A lysine sat in the middle of the site on FlbD, a flagellar protein from Cellulomonas, offering a binder both its charged side chain and the exposed backbone of its strand. Every structure and change in binding described here was computed, and none was measured.

The target, possibly one domain of the protein: MIVVTRLTGDRFGINSDLIQRVESAPDTIVTLVDGTKYIVAEPLVEIISLIDERAAQVLARSQELRSTARLMAVPDRDDDERIEPPLPLRPRSV

The starting minibinder, of 86 residues: SSSLLEWFKYRYKYIMGDPPINFETVKDFLEAAEVKLKKRGVSDSILEKFDQLSAKVEELYKNGASDEDIKKALDQLVDFVVKELA

Folding the sequences together gives this model.
């Protein structure tokens, strides 16, 4: 979710994964994949920045949760074999 | 001014160009339009008439009116605004 501001001043959340396009003409218009359009107060570049920042935050939080889960794990065997640094976000296909 | 008049014409053409008519999009347009009219400083009687026409559009959606009937109501609203801003 990103938070945007309608021209009324009301703030609301949009699922950024559902955004089809963002246009400036002259107000910023967000078009969702279902065709719904919102006129928002934020400039086009700010909307793009909000989308990018949201994606970055999701990635960073996912990495943090994976690191915490590993630290909470209780090994069943010798400790030196079980100590793994954080892994890449995606396991490799075999 | 001519920029606000052009804003109304452009936005109306833009929202009517994406069938079917989406209520969320129309509601967003009507609320943005009211903000623009208030900033322009139009009279209270113009704003009251605009709000009456907007309420008619919302009522038509609520009652499941056809896209054609909703379009007619939107045309009346936009024609009123265009006349008052001209």
């Amino acid at each position: 979710m990103i938070v945007v501001t309608r021209l009324t001043g009301d703030r609301f959340g949009i699922n950024s994964d559902l955004i089809q396009r963002v246009e400036s003409a002259p107000d910023t218009i967000v078009t969702l994949v279902d065709g719904t359009k919102y006129i928002v107060a934020e400039p086009l570049v700010e909307i793009i920045s909000l989308i990018d920042e949201r994606a970055a935050q999701v990635l960073a939080r996912s990495q943090e949760l994976r690191s915490t889960a590993r630290l909470m794990a209780v090994p069943d065997r010798d400790d030196d074999e079980r100590i793994e640094p954080p892994l890449p976000l995606r396991p490799r296909s075999v | 001014s001519s920029s606000l008049l052009e804003w109304f014409k452009y936005r109306y053409k833009y929202i009517m160009g994406d069938p079917p008519i989406n209520f969320e999009t129309v509601k967003d347009f009507l609320e943005a339009a009211e903000v623009k009219l208030k900033k322009r400083g139009v009279s209270d009687s113009i704003l009251e008439k605009f709000d009456q026409l907007s309420a008619k559009v919302e009522e038509l959606y609520k009652n499941g009116a056809s896209d054609e009937d909703i379009k007619k109501a939107l045309d009346q609203l936009v024609d009123f605004v265009v006349k008052e801003l001209a």

That lysine, target Lys37, lay in a strand running through Thr36, Tyr38 and Ile39. The binder met it with helices 1 and 2 and the loop between them. Below, residues belong to the binder unless marked as the target's, and each step is compared with the parent, the best design up to that point.

Step 1 put aspartate in place of Asn22 and asparagine in place of Lys36, and predicted affinity fell sharply. Asn22, in the loop, had hydrogen-bonded to target Thr36, while Lys36 on helix 2 had formed a salt bridge with target Asp27. The variant could not be placed reliably, perhaps partly because a short, neutral asparagine cannot supply that bridge.

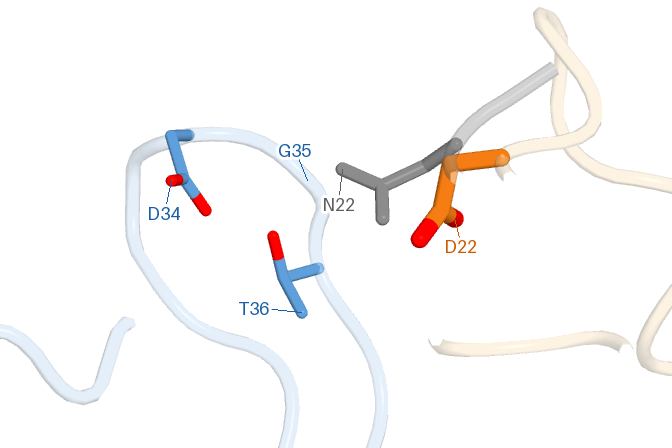
Aspartate in place of Asn22 near target Thr36, with the old side chain gray, the new orange and target residues blue. These views use one predicted model apiece and draw its polar contacts as dashes; the text counts only contacts that most of the models share.

Step 2, with tyrosine in place of Arg11 and valine in place of Asp28, came out behind in the prediction. Tyrosine preserved helix 1's hydrogen bond to the backbone of target Ala25. On helix 2, however, valine gave up a salt bridge to target Arg6 and a hydrogen bond to the backbone of target Ile39, which seemed the likelier cost.

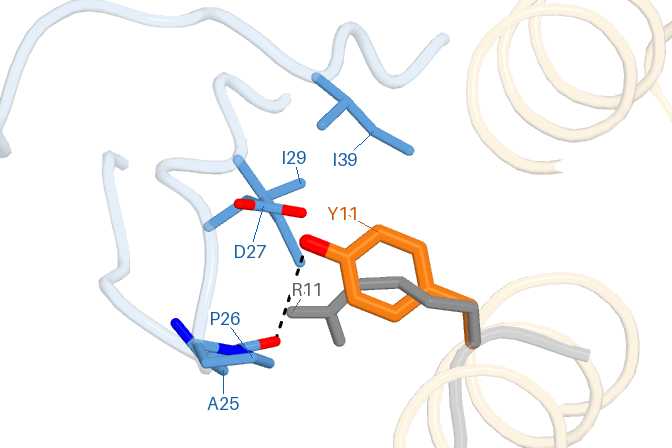
Tyrosine in place of Arg11, near target Ala25, Ile29 and Ile39.

With valine in place of Asn22 and serine in place of Val35, step 3 was less likely to bind, by the model. No dependable pose emerged, but valine's side chain cannot hydrogen-bond to target Thr36, and serine offers less nonpolar surface where Val35 had rested against target Thr8.

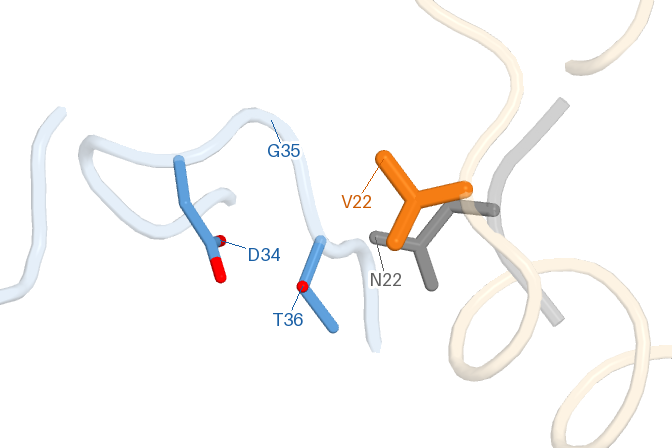
Valine in place of Asn22, beside target Gly35 and Thr36.

Step 4 combined glutamate in place of Asp18, arginine in place of Asp28, glycine in place of Ala32 and leucine in place of Lys36. These were predicted to impair binding severely, and the complex was left uncertain. Arginine may have repelled target Arg6, Asp28's former partner, while glycine removed the methyl group that had touched target Leu7.

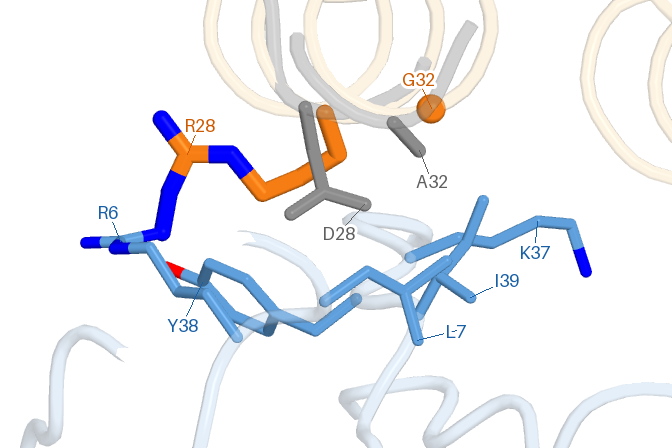
Arginine in place of Asp28 and glycine in place of Ala32, near target Arg6 and Leu7.

Step 5 put histidine in place of Tyr14 and serine in place of Asp28, and predicted affinity rose. Histidine kept helix 1's hydrogen bond to target Glu23, with less packing. Serine lost the bridge to target Arg6 but still lay against target Tyr38 and bonded to the backbone of target Ile39, suggesting that this bond mattered more than the charge. Both mutations were carried forward.

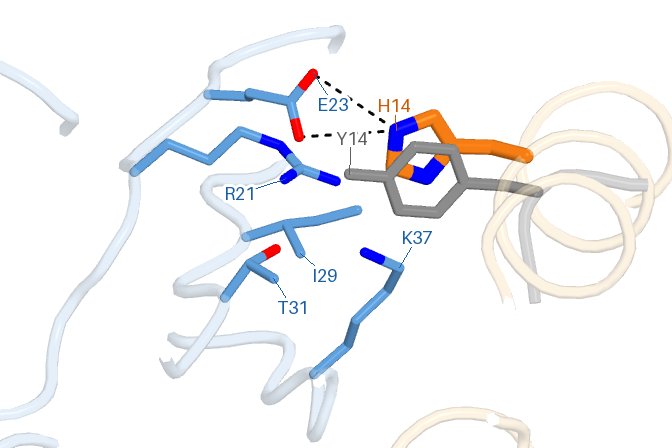
Histidine in place of Tyr14, near target Glu23, Ile29 and Lys37.

Phenylalanine in place of Pro20 and methionine in place of Lys36 left step 6 far behind in the prediction, without a trustworthy pose. Pro20 had made no lasting target contact, though it may have shaped the loop. Methionine has much of lysine's reach but no charge to pair with target Asp27.

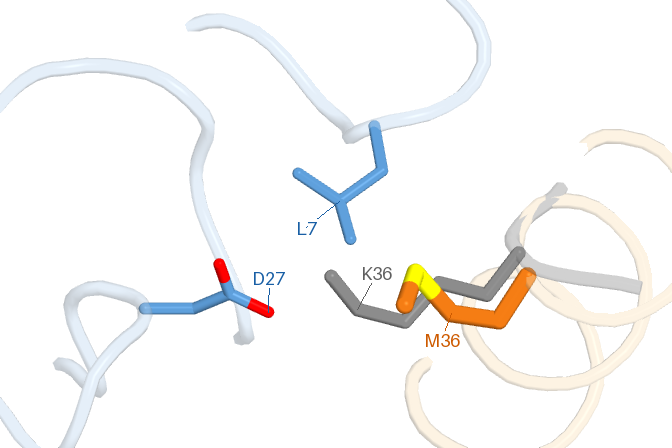
Methionine in place of Lys36, near target Leu7 and Asp27.

Step 7 tried leucine in place of Tyr10 and glutamine in place of Thr25, and the model found binding far less likely. Tyr10 had leaned on target Ala25, and Thr25 had nestled against target Lys37, hydrogen-bonding to its backbone. Glutamine may be too long for that approach, though no reliable structure showed this.

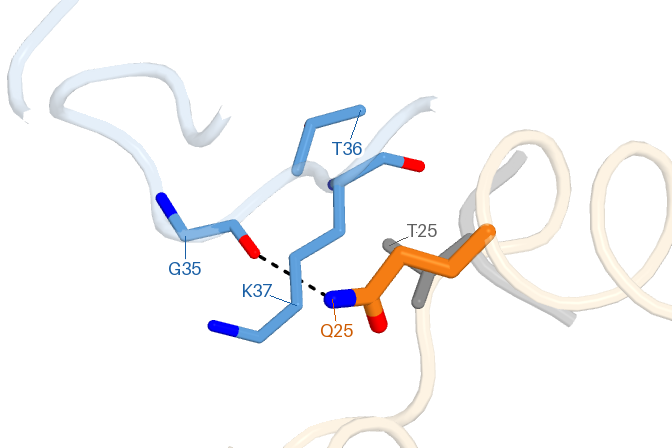
Glutamine in place of Thr25, beside target Thr36 and Lys37.

In step 8, threonine in place of both Arg11 and Asn22, with tyrosine in place of Phe80, was predicted to improve binding. Thr22 retained the hydrogen bond and packing with target Thr36, and His14 gained contact with target Ala25. Thr11 only grazed the target and Tyr80, on helix 4, made no steady contact, so the interface did not clearly explain the gain. This design became the parent.

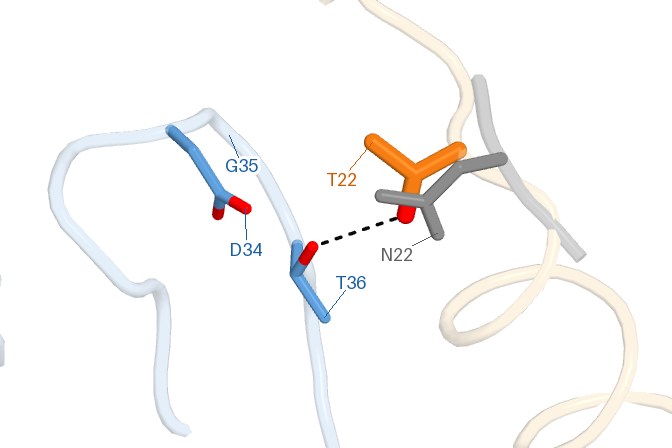
Threonine in place of Asn22, beside target Gly35 and Thr36.

Step 9 put tyrosine in place of Glu24 and glutamine in place of Glu31, leaving predicted affinity about level. Tyrosine lay against target Tyr38 as glutamate had. Glutamine surrendered the salt bridge to target Arg6, which was perhaps dispensable or offset by the tyrosine. Neither helix 2 mutation was kept.

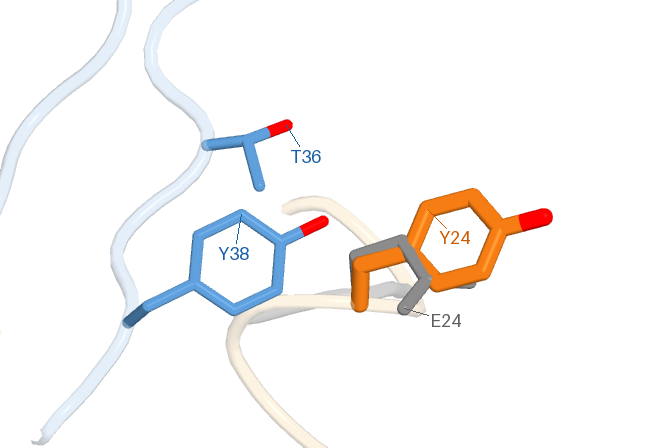
Tyrosine in place of Glu24, near target Thr36 and Tyr38.

With arginine in place of both Thr25 and Val35 in step 10, predicted affinity fell steeply and the binder found no convincing position. The compact originals had fitted against target Lys37 and target Leu7 and Thr8, respectively. Long, positive side chains probably suited neither spot.

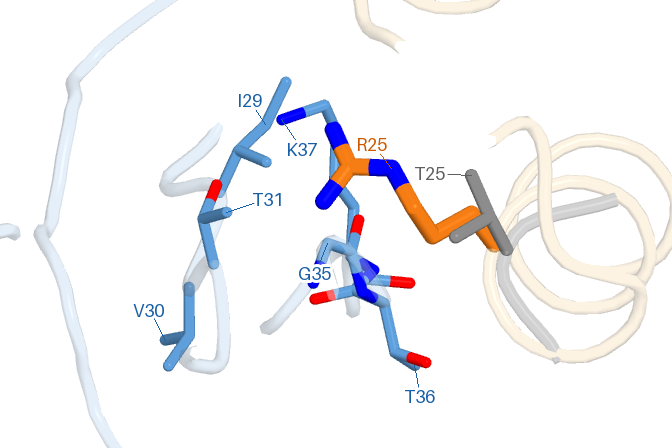
Arginine in place of Thr25, laid onto the parent's pose near target Lys37.

Step 11 brought phenylalanine in place of Pro20, glutamine in place of Glu24, alanine in place of Glu31 and leucine in place of Val35. It came out far behind in the prediction. Gln24 still touched target Tyr38, but position 20 left target Gly35, position 31 left target Arg6 and position 35 left target Thr8. These scattered losses may have added up.

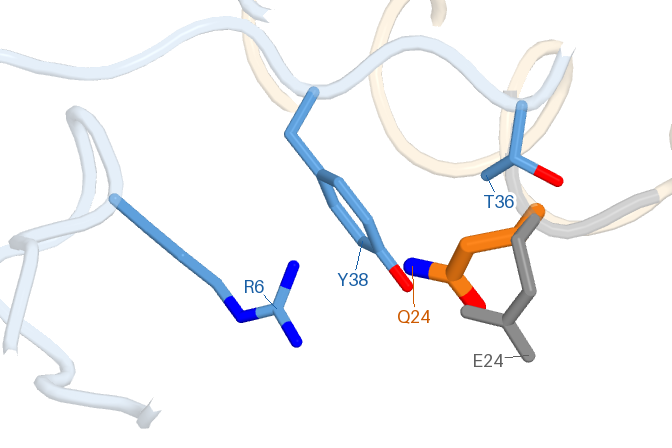
Glutamine in place of Glu24, near target Thr36 and Tyr38.

Step 12 brought glutamate in place of Tyr10, threonine in place of His14, arginine in place of Gly17 and alanine in place of Leu85. It came out ahead in the prediction. Thr14 packed against target Glu23 without histidine's hydrogen bond, while Arg17 gave that acid a salt bridge, plausibly outweighing repulsion from nearby target Arg21. Glu10 only brushed the target, and Ala85 on helix 4 had no steady contact. Elsewhere, Ile15 met target Lys37 and Glu31 hydrogen-bonded to target Thr8. All four mutations entered the parent.

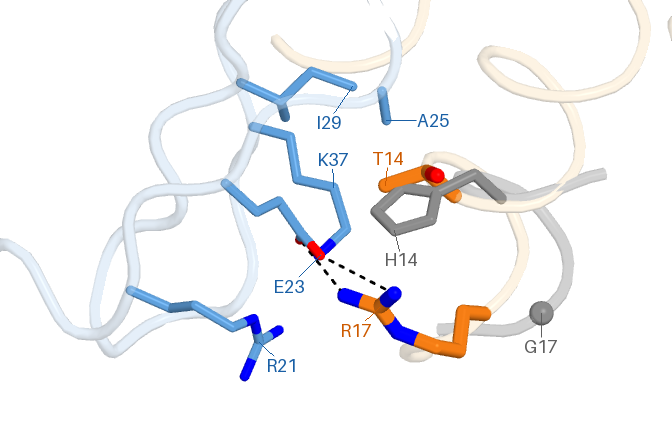
Threonine in place of His14 and arginine in place of Gly17, near target Arg21 and Glu23.

Methionine in place of Glu10, tyrosine in place of Arg17, isoleucine in place of Ser28 and leucine in place of Glu31 made step 13 far less likely to bind, by the model. The bridges to target Glu23 and Arg6 vanished, as did the hydrogen bonds to target Thr8 and Ile39. Nonpolar packing by Ile28 and Leu31 apparently could not compensate.

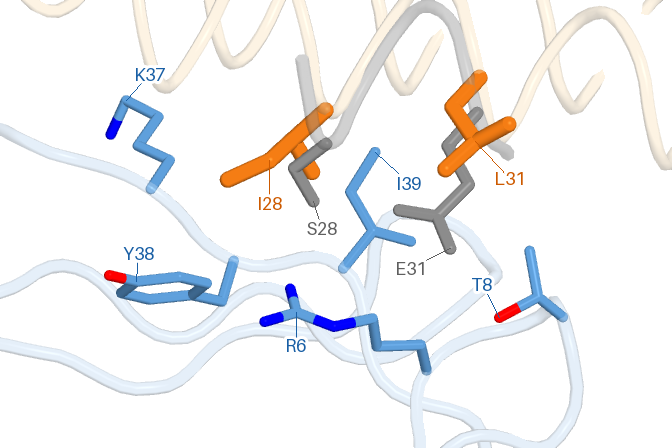
Isoleucine in place of Ser28 and leucine in place of Glu31, near target Arg6, Thr8 and Ile39.

Step 14 put methionine in place of Thr22, tryptophan in place of Glu31 and lysine in place of Ala32. Predicted affinity fell a long way, and the pose was unresolved. The first two mutations removed polar partners of target Thr36 and Arg6, and lysine probably fitted poorly where alanine had tucked against target Leu7 and Ile39.

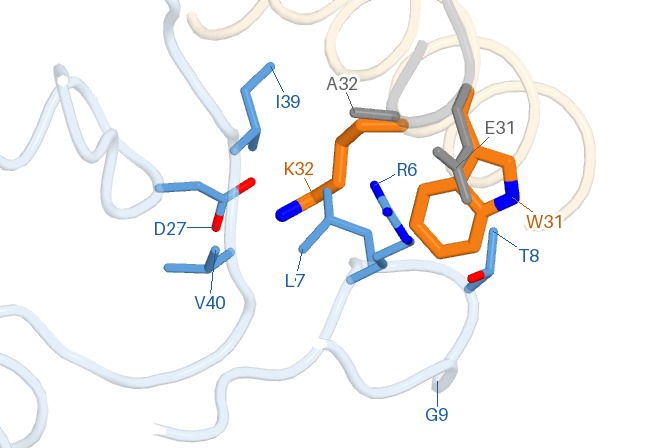
Tryptophan in place of Glu31 and lysine in place of Ala32, laid onto the parent's pose near target Arg6 and Leu7.

In step 15, aspartate in place of Thr25, valine in place of Ser28 and proline in place of Glu31 were predicted to impair binding greatly. The hydrogen bonds to the backbone of target Lys37 and Ile39 disappeared along with the hydroxyl groups. Proline lost hold of target Arg6 and Thr8 and may also have distorted helix 2.

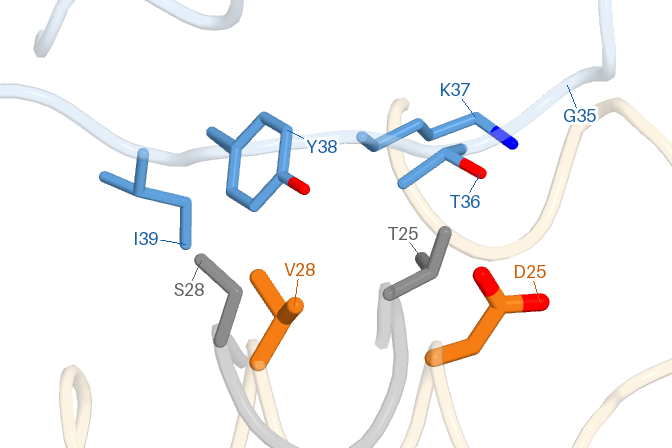
Valine in place of Ser28 and aspartate in place of Thr25, along target Lys37 to Ile39.

Step 16 carried glutamine in place of Glu10, leucine in place of both Arg17 and Glu24, and tyrosine in place of Phe29. Predicted affinity fell. Tyr29 still rested on target Ile39, while Leu24 shifted from target Tyr38 to target Thr36. A plausible cause lay at target Glu23, which lost both Arg17's charge and Thr14's packing.

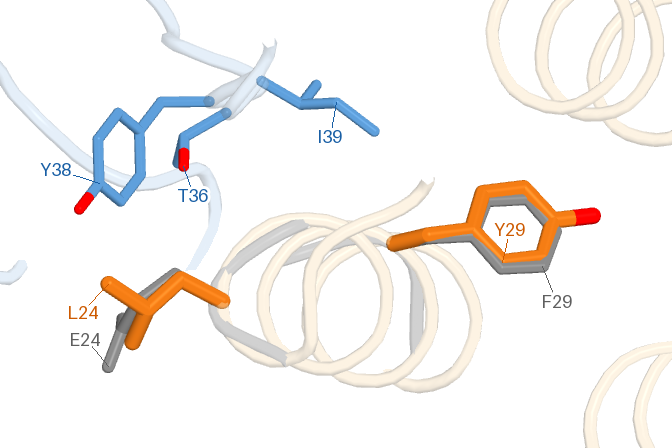
Leucine in place of Glu24 and tyrosine in place of Phe29, near target Thr36, Tyr38 and Ile39.

With arginine in place of both Glu10 and Ala32, proline in place of Thr22 and lysine in place of Glu24, step 17 came out far behind in the prediction. No credible complex was obtained. Proline lacks the hydroxyl that had served target Thr36, and Arg32 may have crowded the nonpolar target Leu7 and Ile39.

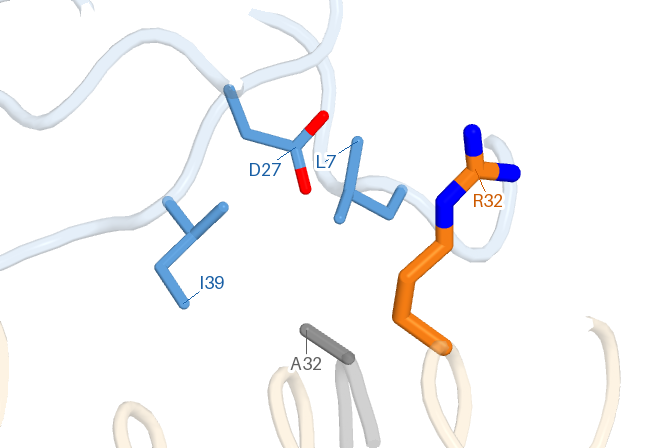
Arginine in place of Ala32, near target Leu7, Asp27 and Ile39.

Step 18 put leucine in place of Asp18 and valine in place of Thr25, and predicted affinity fell sharply. The loop lost its salt bridges to target Arg21 and Lys37, although Leu18 made a backbone hydrogen bond to the latter. Valine, shaped like threonine but lacking its hydroxyl, touched target Lys37 without bonding to it. Either polar loss could have been responsible.

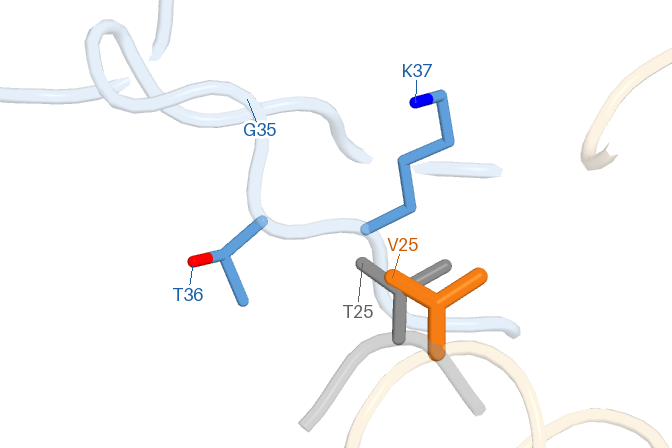
Valine in place of Thr25, beside target Thr36 and Lys37.

Tyrosine in place of Thr25 and asparagine in place of Lys36 made step 19 much less likely to bind, by the model, with no settled pose. The ring was probably too bulky for threonine's place beside target Lys37, and asparagine had no charge for target Asp27.

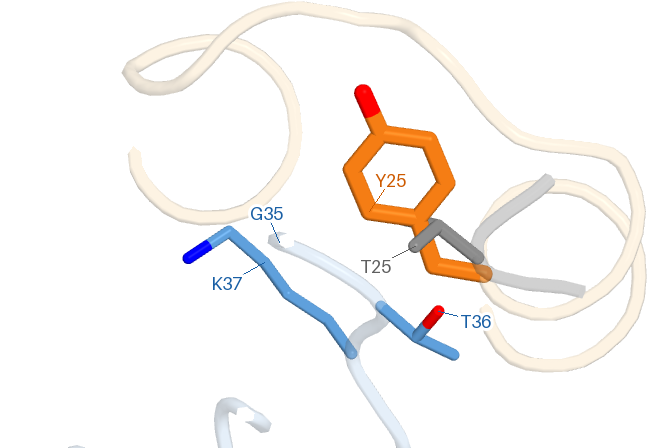
Tyrosine in place of Thr25, beside target Thr36 and Lys37.

The best design was therefore that of step 12, with a confidently modelled interface and predicted binding far better than at the start. It differed from the start by Glu10, Thr11, Thr14, Arg17, Thr22, Ser28, Tyr80 and Ala85.

Its sequence: SSSLLEWFKETYKTIMRDPPITFETVKSFLEAAEVKLKKRGVSDSILEKFDQLSAKVEELYKNGASDEDIKKALDQLVDYVVKEAA

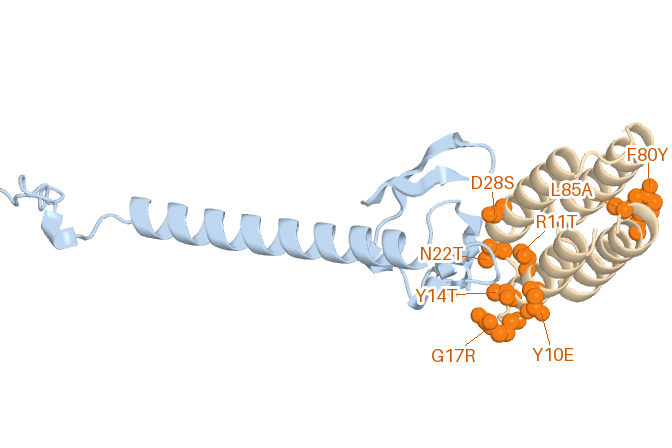
The whole complex, with the target pale blue, the binder pale orange and side chains that differ from the start as orange spheres.

No mutation was tried alone, so the preferences of individual positions remain inferences. Above all, the predictions favored small hydrogen-bonding side chains along the target's strand: threonine or asparagine at 22 for target Thr36, threonine at 25 for the backbone of target Lys37, and serine or aspartate at 28 for the backbone of target Ile39. Around these they favored complementary charges, with Asp18 facing target Arg21 and Lys37, Arg17 facing target Glu23, and Lys36 facing target Asp27. Position 31, near target Arg6 and Thr8, seemed to need polarity more than charge, while compact Ala32 and Val35 suited the patch around target Leu7. The predictions went against designs that made the strand's partners nonpolar, put bulky side chains at 25 or 32, or removed the positive charge at 36.